Target, a DUF234 domain-containing protein: MLPQLDHHASLAWEEICRVYILHTAEGVSDVGRWWGQAPTGVDRRTEEREIDVVGINGNRTPLVFGMCKWTNNHVDFDDLNPLDRLAQHVKGSTGAEDRYLFSRNGFSERLRAYAANDERCHLVTPDDICERFA

Starting design, a 63-residue minibinder: MKINLEEYEKEKEKARKKYIKELKEARKKYGGKNPKKFKRAVYKFYLKYKIAVLYLLPALEEQ

Predicted structure:
């Protein structure tokens, strides 16, 4: 896929995922993308980072963090771990928020096993979204 | 399964027409009688439509 089409597909997928959260996650009244400064991890500097999905309640308290991948790869801890690290920098976060990973092609077996034992970690595919309202 | 730009636009329009048809049917079934079920149906069909169009992008090849 051409880089322009990959970028377009990524943005379209993010919008689909945000609409999904807005209408399925309990207590969420608004959903958007978050930008903020987060440590680089290699020096004292910060850099602008992005979280694809942040769902908030009426008091602007974050309830949901999510990341969205529209690729041929399985989503794994290399995706979950950065999401959790970035979430710490969102104003009002507590560490108790629901985490959503959205993937075109699914998830590694080890991530599936982890999510099966963590009720606040949600793994969602396009088929899951389509079947939600069946 | 590869498609060109003309086929892409045709499939996109086909998906849009299906979505509009599904909305019209949902309105007849739930419209003023069950607003909550109508709203759920609207979001269901909207997301299905957007996902169907999104899958067309990997099938599209540069000519």
């Amino acid at each position: 896929m051409l880089p322009q089409l990959d970028h377009h597909a990524s943005l379209a997928w993010e919008e689909i995922c945000r609409v999904y959260i807005l209408h399925t996650a309990e207590g969420v009244s608004d959903v958007g993308r978050w930008w903020g400064q987060a440590p680089t991890g290699v020096d004292r500097r910060t850099e602008e980072r992005e979280i694809d999905v942040v769902g908030i309640n009426g008091n602007r308290t974050p309830l949901v963090f999510g990341m969205c991948k529209w690729t041929n790869n399985h989503v794994d801890f290399d995706d979950l771990n950065p999401l959790d690290r970035l979430a710490q920098h969102v104003k009002g976060s507590t560490g108790a928020e629901d985490r959503y990973l959205f993937s075109r092609n699914g998830f590694s077996e080890r991530l599936r096993a982890y999510a099966a034992n963590d009720e606040r970690c949600h793994l969602v595919t396009p088929d899951d979204i389509c079947e939600r309202f069946a | 399964m590869k498609i060109n730009l003309e086929e892409y636009e045709k499939e996109k329009e086909k998906a849009r027409k299906k979505y509009i048809k599904e909305l019209k049917e949902a309105r007849k079934k739930y419209g003023g009688k069950n607003p909550k079920k109508f709203k759920r149906a609207v979001y269901k069909f909207y997301l299905k439509y957007k996902i169907a169009v999104l899958y067309l992008l990997p099938a599209l090849e540069e000519q």

The site was a largely helical, hydrophobic surface, met by the binder's second helix. Binder Leu47, Ile51 and Leu54 lay along a patch that included target Ala9, Trp13, Ile16, Val19, Trp70 and Ile129. Target His23 and Phe133 flanked one end, and target Arg104 and the target's N-terminus the other. Every structure and effect on binding described here was predicted by computation, not measured.

The first mutant carried histidine in place of binder Tyr55, which rested against target Trp70 and Pro126. The modelled interface was essentially unchanged, and the starting design remained the current lead. Histidine kept only the Trp70 contact, suggesting that touching Pro126 from here mattered little.

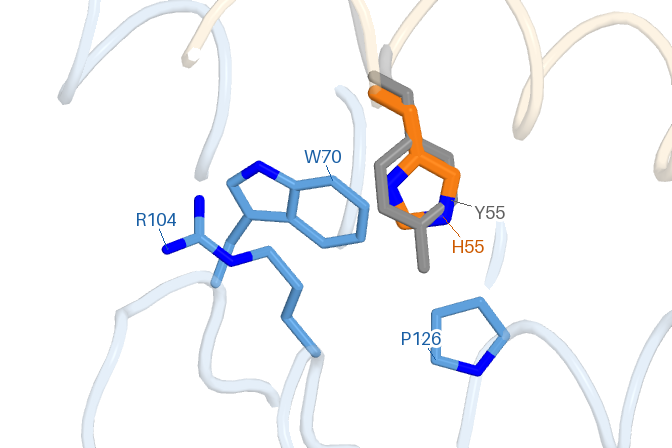
Histidine (orange) in place of binder Tyr55 (gray), with target Trp70, Arg104 and Pro126 in blue. Each close-up shows one of several predicted models, with close polar atoms joined by dashes; a bond that most other predictions lack is treated as absent in the text.

Alanine was tried in place of binder Glu62, a loop residue touching target Leu2. This left the modelled interface about level, and the substitution was dropped. Alanine had no lasting contact with the target, so the original one was probably dispensable.

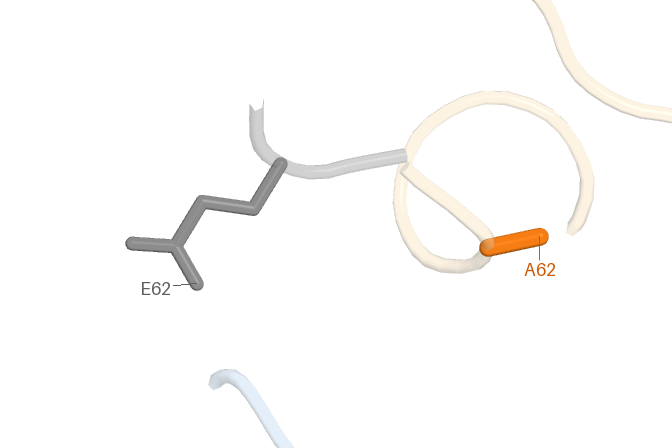
Alanine in place of binder Glu62, with the old binder overlaid on the new pose and no target residue near enough to draw.

Next came leucine in place of binder Tyr43, which lay against target His23 and hydrogen-bonded to it. The modelled interface improved, and this mutant became the current lead. Leucine gave up the hydrogen bond but touched both His23 and target Phe133, while binder Leu47 lost target Tyr20. Nonpolar packing between the two rings may have been worth more than the polar bond.

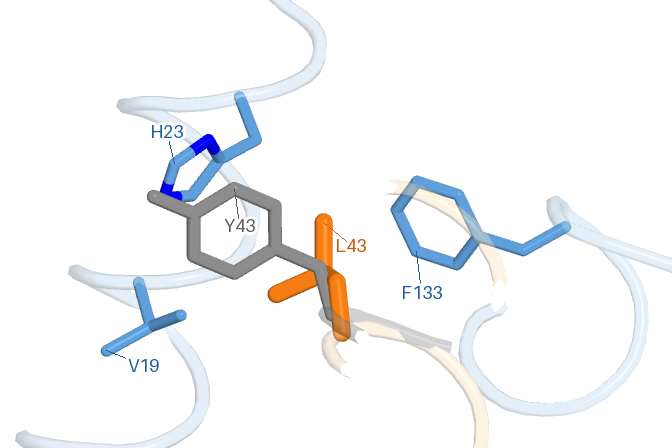
Leucine in place of binder Tyr43, with target Val19, His23 and Phe133.

Tyrosine went in place of binder Leu54, which nestled among target Ala9, Trp13 and Trp70. The modelled interface deteriorated sharply, and leucine stayed. The mutant could not be placed reliably on the target, so its contacts were unknown; the ring's bulk or its hydroxyl may have been hard to accommodate.

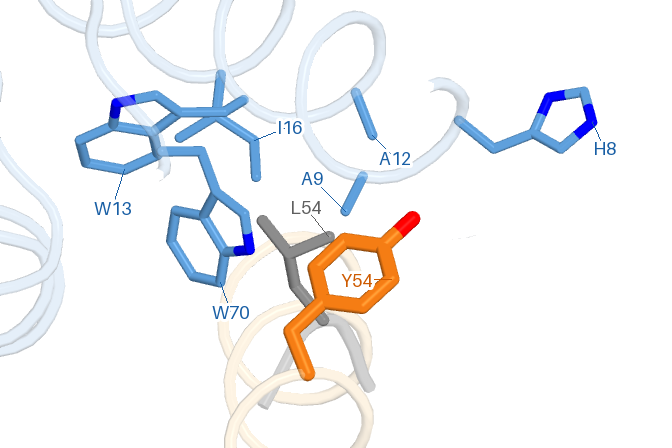
Tyrosine in place of binder Leu54, near target Ala9, Trp13 and Trp70.

Phenylalanine in place of binder Leu54 altered the same contact with target Ala9, Trp13 and Trp70. Again the deterioration of the modelled interface was large, and the mutant was discarded. No trustworthy binding arrangement emerged. Since phenylalanine lacks the hydroxyl, the big, rigid ring was the likelier problem.

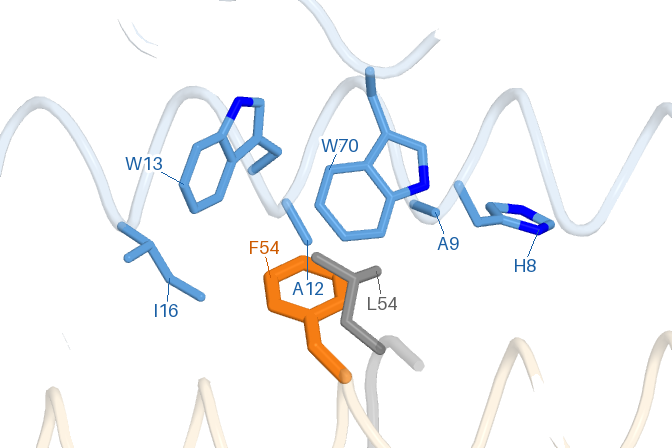
Phenylalanine in place of binder Leu54, near target Ala9, Trp13 and Trp70.

Another mutant had valine in place of binder Leu47, then touching target Val19, Ile129 and Phe133. The modelled interface deteriorated, so the current lead stood. Valine held Ile129 and Phe133 but lost Val19, probably being too short to span the patch.

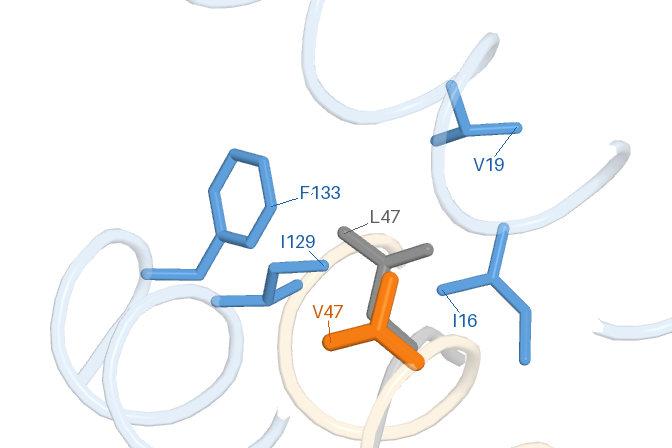
Valine in place of binder Leu47, with target Ile16, Val19, Ile129 and Phe133.

Leucine was put in place of binder Arg40, whose positive charge sat near that of target Arg132. No real change in the modelled interface followed, and arginine was retained. Leucine only grazed target Phe133, so any relief from repulsion apparently came with little useful packing.

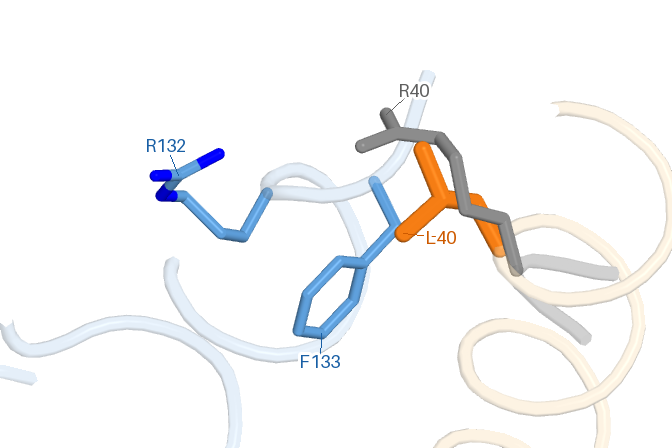
Leucine in place of binder Arg40, beside target Arg132 and Phe133.

Isoleucine came in place of binder Lys44, which leaned on target Phe133. The modelled interface deteriorated, and the substitution was set aside. Isoleucine still met Phe133, but binder Leu47 exchanged that residue for target Tyr20. Branching close to the backbone may have disturbed the neighbouring packing.

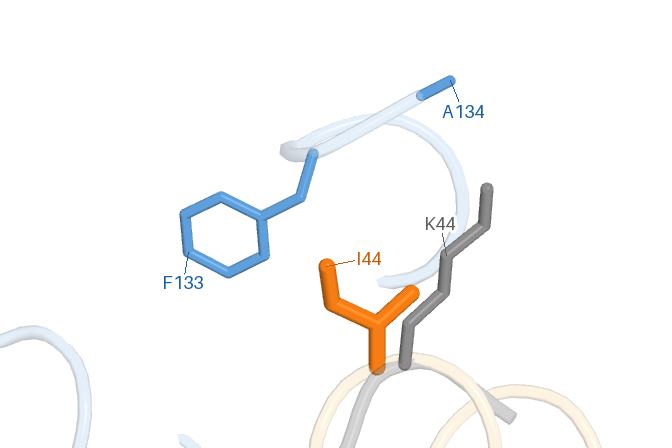
Isoleucine in place of binder Lys44, beside target Phe133 and Ala134.

Phenylalanine was tested in place of binder Leu47, which contacted target Val19, Ile129 and Phe133. This improved the modelled interface, and the mutant took over as the current lead. The ring kept those partners and added target Ile16 and Tyr20. Binder Lys44 gained target Ala134 and binder Tyr46 gained target Val19, while binder Lys48 lost target Cys130. Taken with the valine result, this suggested a broad hydrophobic hollow that rewarded fuller occupation.

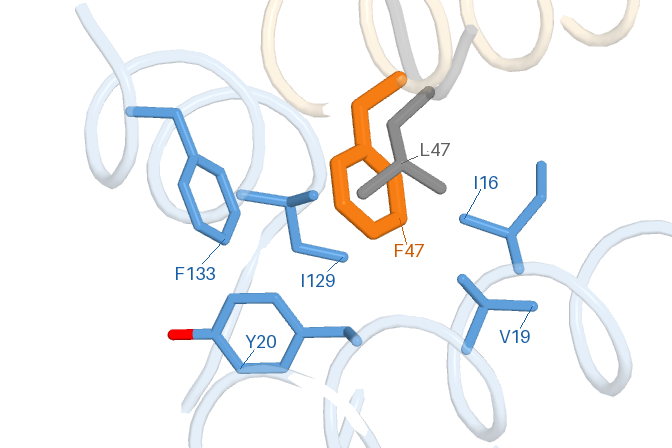
Phenylalanine in place of binder Leu47, among target Ile16, Val19, Tyr20, Ile129 and Phe133.

Lysine went in place of binder Glu61, which touched target Leu5 and hydrogen-bonded to the backbone of target Asp6, near that residue's negative charge. The modelled interface held steady, and glutamate stayed. Lysine contacted target Leu2, Leu5 and Asp6 and formed a salt bridge with the last. Charge pairs at an interface's edge often yield little, as water competes for them, and that may have applied here.

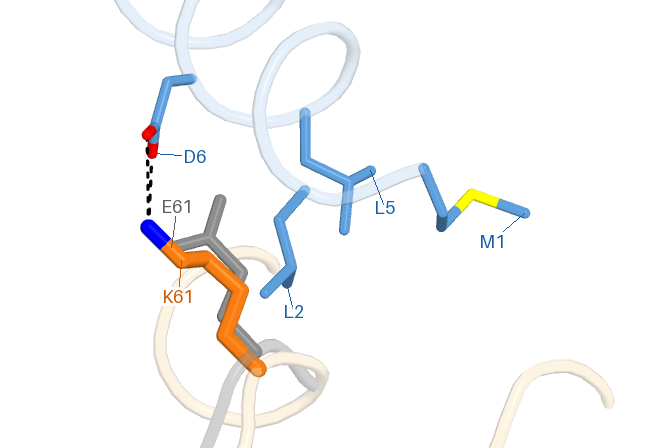
Lysine in place of binder Glu61, with target Leu2, Leu5 and Asp6.

Histidine was tried in place of binder Leu54, still seated against target Ala9, Trp13 and Trp70. The modelled interface deteriorated, and leucine was kept. Histidine retained those partners, added target Ala12 and Ile16, and hydrogen-bonded to the Ala9 backbone, while binder Ile51 lost Ile16. This smaller ring apparently fitted more easily than the earlier ones, but crowding and the burial of polar atoms may have outweighed the added contacts.

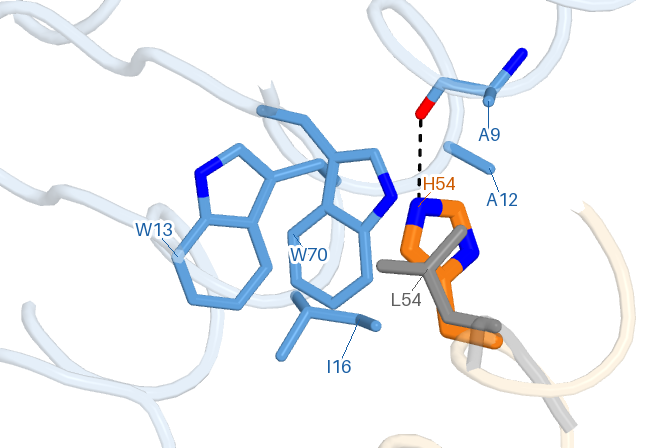
Histidine in place of binder Leu54, among target Ala9, Ala12, Trp13, Ile16 and Trp70.

The next mutant had phenylalanine in place of binder Ile51, which lay against target Ile16, Pro126, Ile129 and Cys130. Its modelled interface was comparable, and it was not adopted. The ring added target Trp13, and binder Lys50 formed a salt bridge with target Glu15. However, binder Lys44, Tyr55 and Pro58 lost target Ala134, Pro126 and Arg104, respectively, so gains and losses plausibly cancelled.

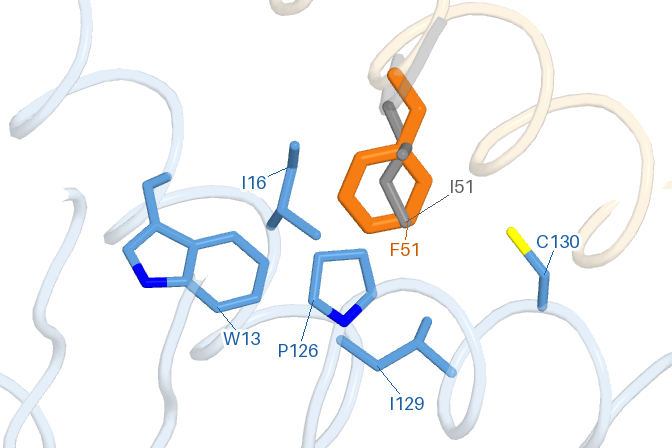
Phenylalanine in place of binder Ile51, among target Trp13, Ile16, Pro126, Ile129 and Cys130.

Glutamate was put in place of binder Pro58, which touched target Arg104. The modelled interface improved, making this mutant the current lead. Glutamate lay against target Trp70 and Arg104, with a hydrogen bond to the first and a salt bridge to the second. Binder Leu54 gained target Ile16, and binder Glu61 left the charge of target Asp6 and hydrogen-bonded to the backbone of target His8 and Ala9. Binder Lys44 lost target Ala134, and binder Tyr55 lost target Pro126. The polar pairing probably helped, though removing a proline from the helix may also have contributed.

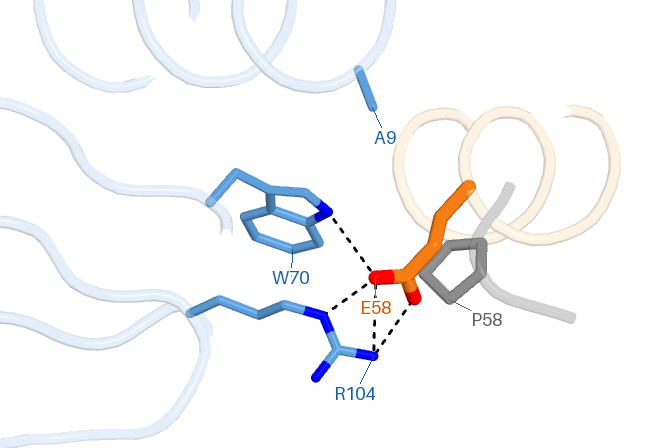
Glutamate in place of binder Pro58, with target Ala9, Trp70 and Arg104.

Tyrosine came in place of binder Lys44, which rested on target Phe133. The modelled interface neither improved nor deteriorated appreciably, so lysine remained. Tyrosine touched Phe133 and target Ala134. Its acceptance suggested that isoleucine had suffered from its shape more than from the missing charge.

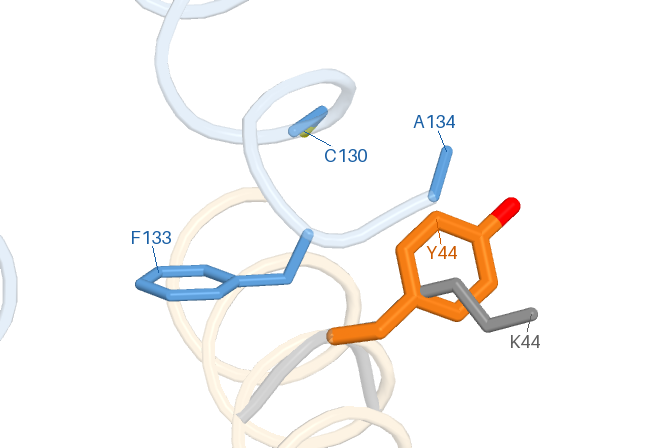
Tyrosine in place of binder Lys44, near target Cys130, Phe133 and Ala134.

In the binder's first helix, tyrosine went in place of Glu9, which had no persistent target contact. The modelled interface stayed much the same, as did the choice of current lead. Tyrosine found no stable partner either, consistent with a position outside the interface.

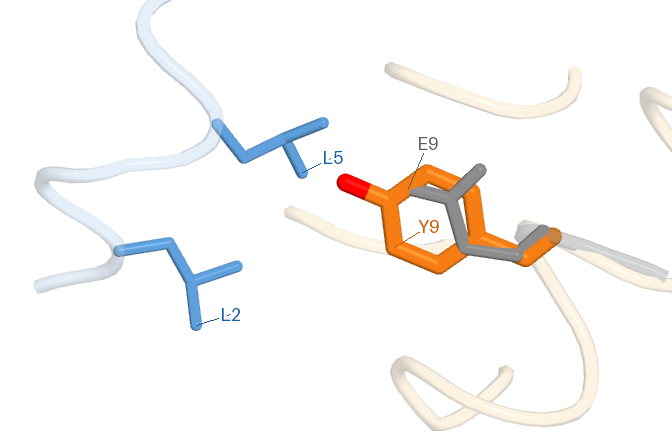
Tyrosine in place of binder Glu9, with target Leu2 and Leu5.

Phenylalanine was tested in place of binder Lys50, which lay along target Ile16. The substitution made the modelled interface deteriorate and was dropped. The ring still touched only Ile16. Binder Tyr55 gained target Arg104 and Pro126, but binder Glu58 lost its hydrogen bond and packing with target Trp70, and binder Arg40 lost its hydrogen bond to the target Phe133 backbone. The ring may have shifted the helix at the expense of these distant bonds.

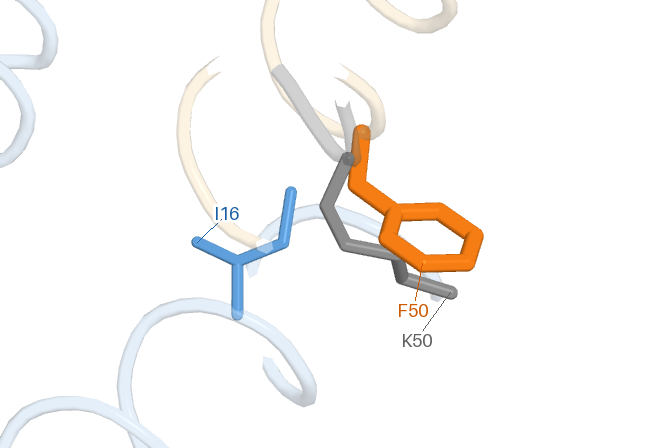
Phenylalanine in place of binder Lys50, beside target Ile16.

Tyrosine was tried in place of binder Leu60, which touched target Leu5. Little changed in the quality of the modelled interface, and leucine stayed. Tyrosine met target Met1 instead, apparently an even trade of peripheral contacts.

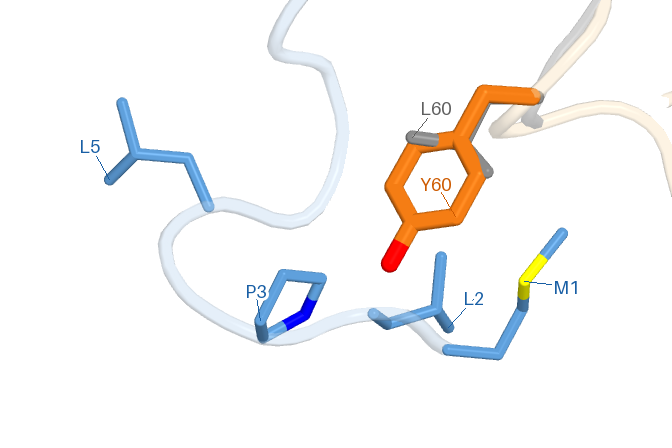
Tyrosine in place of binder Leu60, with target Met1, Leu2, Pro3 and Leu5.

Leucine went in place of binder Tyr55, by then touching only target Trp70. The modelled interface was on a par with that of the current lead, which was retained. Leucine preserved the contact, as histidine had, so this position seemed tolerant.

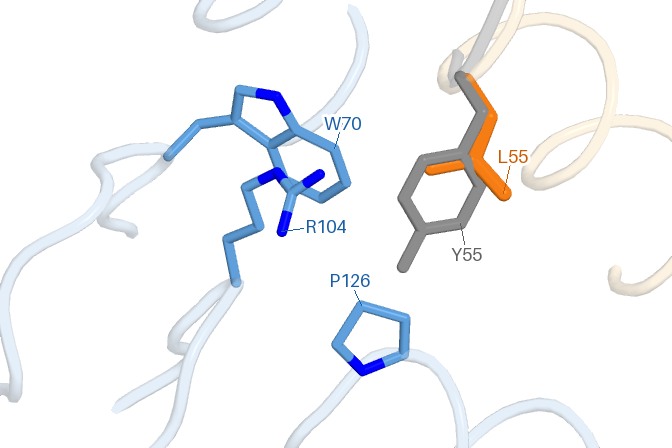
Leucine in place of binder Tyr55, with target Trp70, Arg104 and Pro126.

Lysine was put in place of binder Arg40, which rested on target Phe133 and hydrogen-bonded to the backbone of target Arg132 and Phe133, close to the former's positive charge. The modelled interface showed no clear change, and arginine was kept. Lysine touched Phe133 and bonded to the backbone of target Ala134, probably serving much the same role.

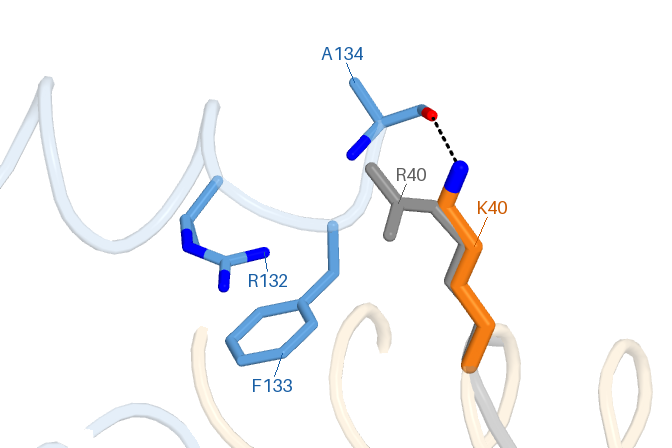
Lysine in place of binder Arg40, beside target Arg132, Phe133 and Ala134.

The best design overall carried leucine in place of Tyr43, phenylalanine in place of Leu47 and glutamate in place of Pro58. Its modelled interface was greatly improved over the start and was predicted with confidence.

Final design: MKINLEEYEKEKEKARKKYIKELKEARKKYGGKNPKKFKRAVLKFYFKYKIAVLYLLEALEEQ

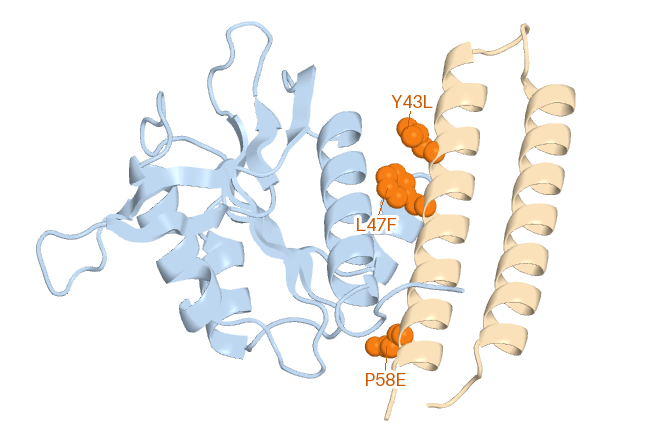
The final complex, with the target pale blue, the binder pale orange and the side chains that differ from the start as orange spheres.

Against this target, the predictions favored a helix with a hydrophobic face and polar contacts at either end. At its centre, they favored a large aromatic residue at binder position 47, spanning target Ile16, Val19, Tyr20, Ile129 and Phe133, and leucine at position 54, against target Trp13 and Trp70. Between them, position 51 accepted isoleucine or phenylalanine. Leucine suited binder position 43, beside target His23 and Phe133, and glutamate suited position 58, paired with target Arg104 and Trp70. Either arginine or lysine at binder position 40 could reach the target's C-terminal backbone.

The predictions disfavored rings at binder position 54, especially phenylalanine and tyrosine, as well as the shorter valine at 47, isoleucine at 44 and phenylalanine at 50. The substitutions tried at binder positions 9, 40, 55, 60, 61 and 62 made little difference. Extra contacts alone did not ensure better predicted binding, which seemed to depend on matching each side chain's size and polarity to its own part of the site.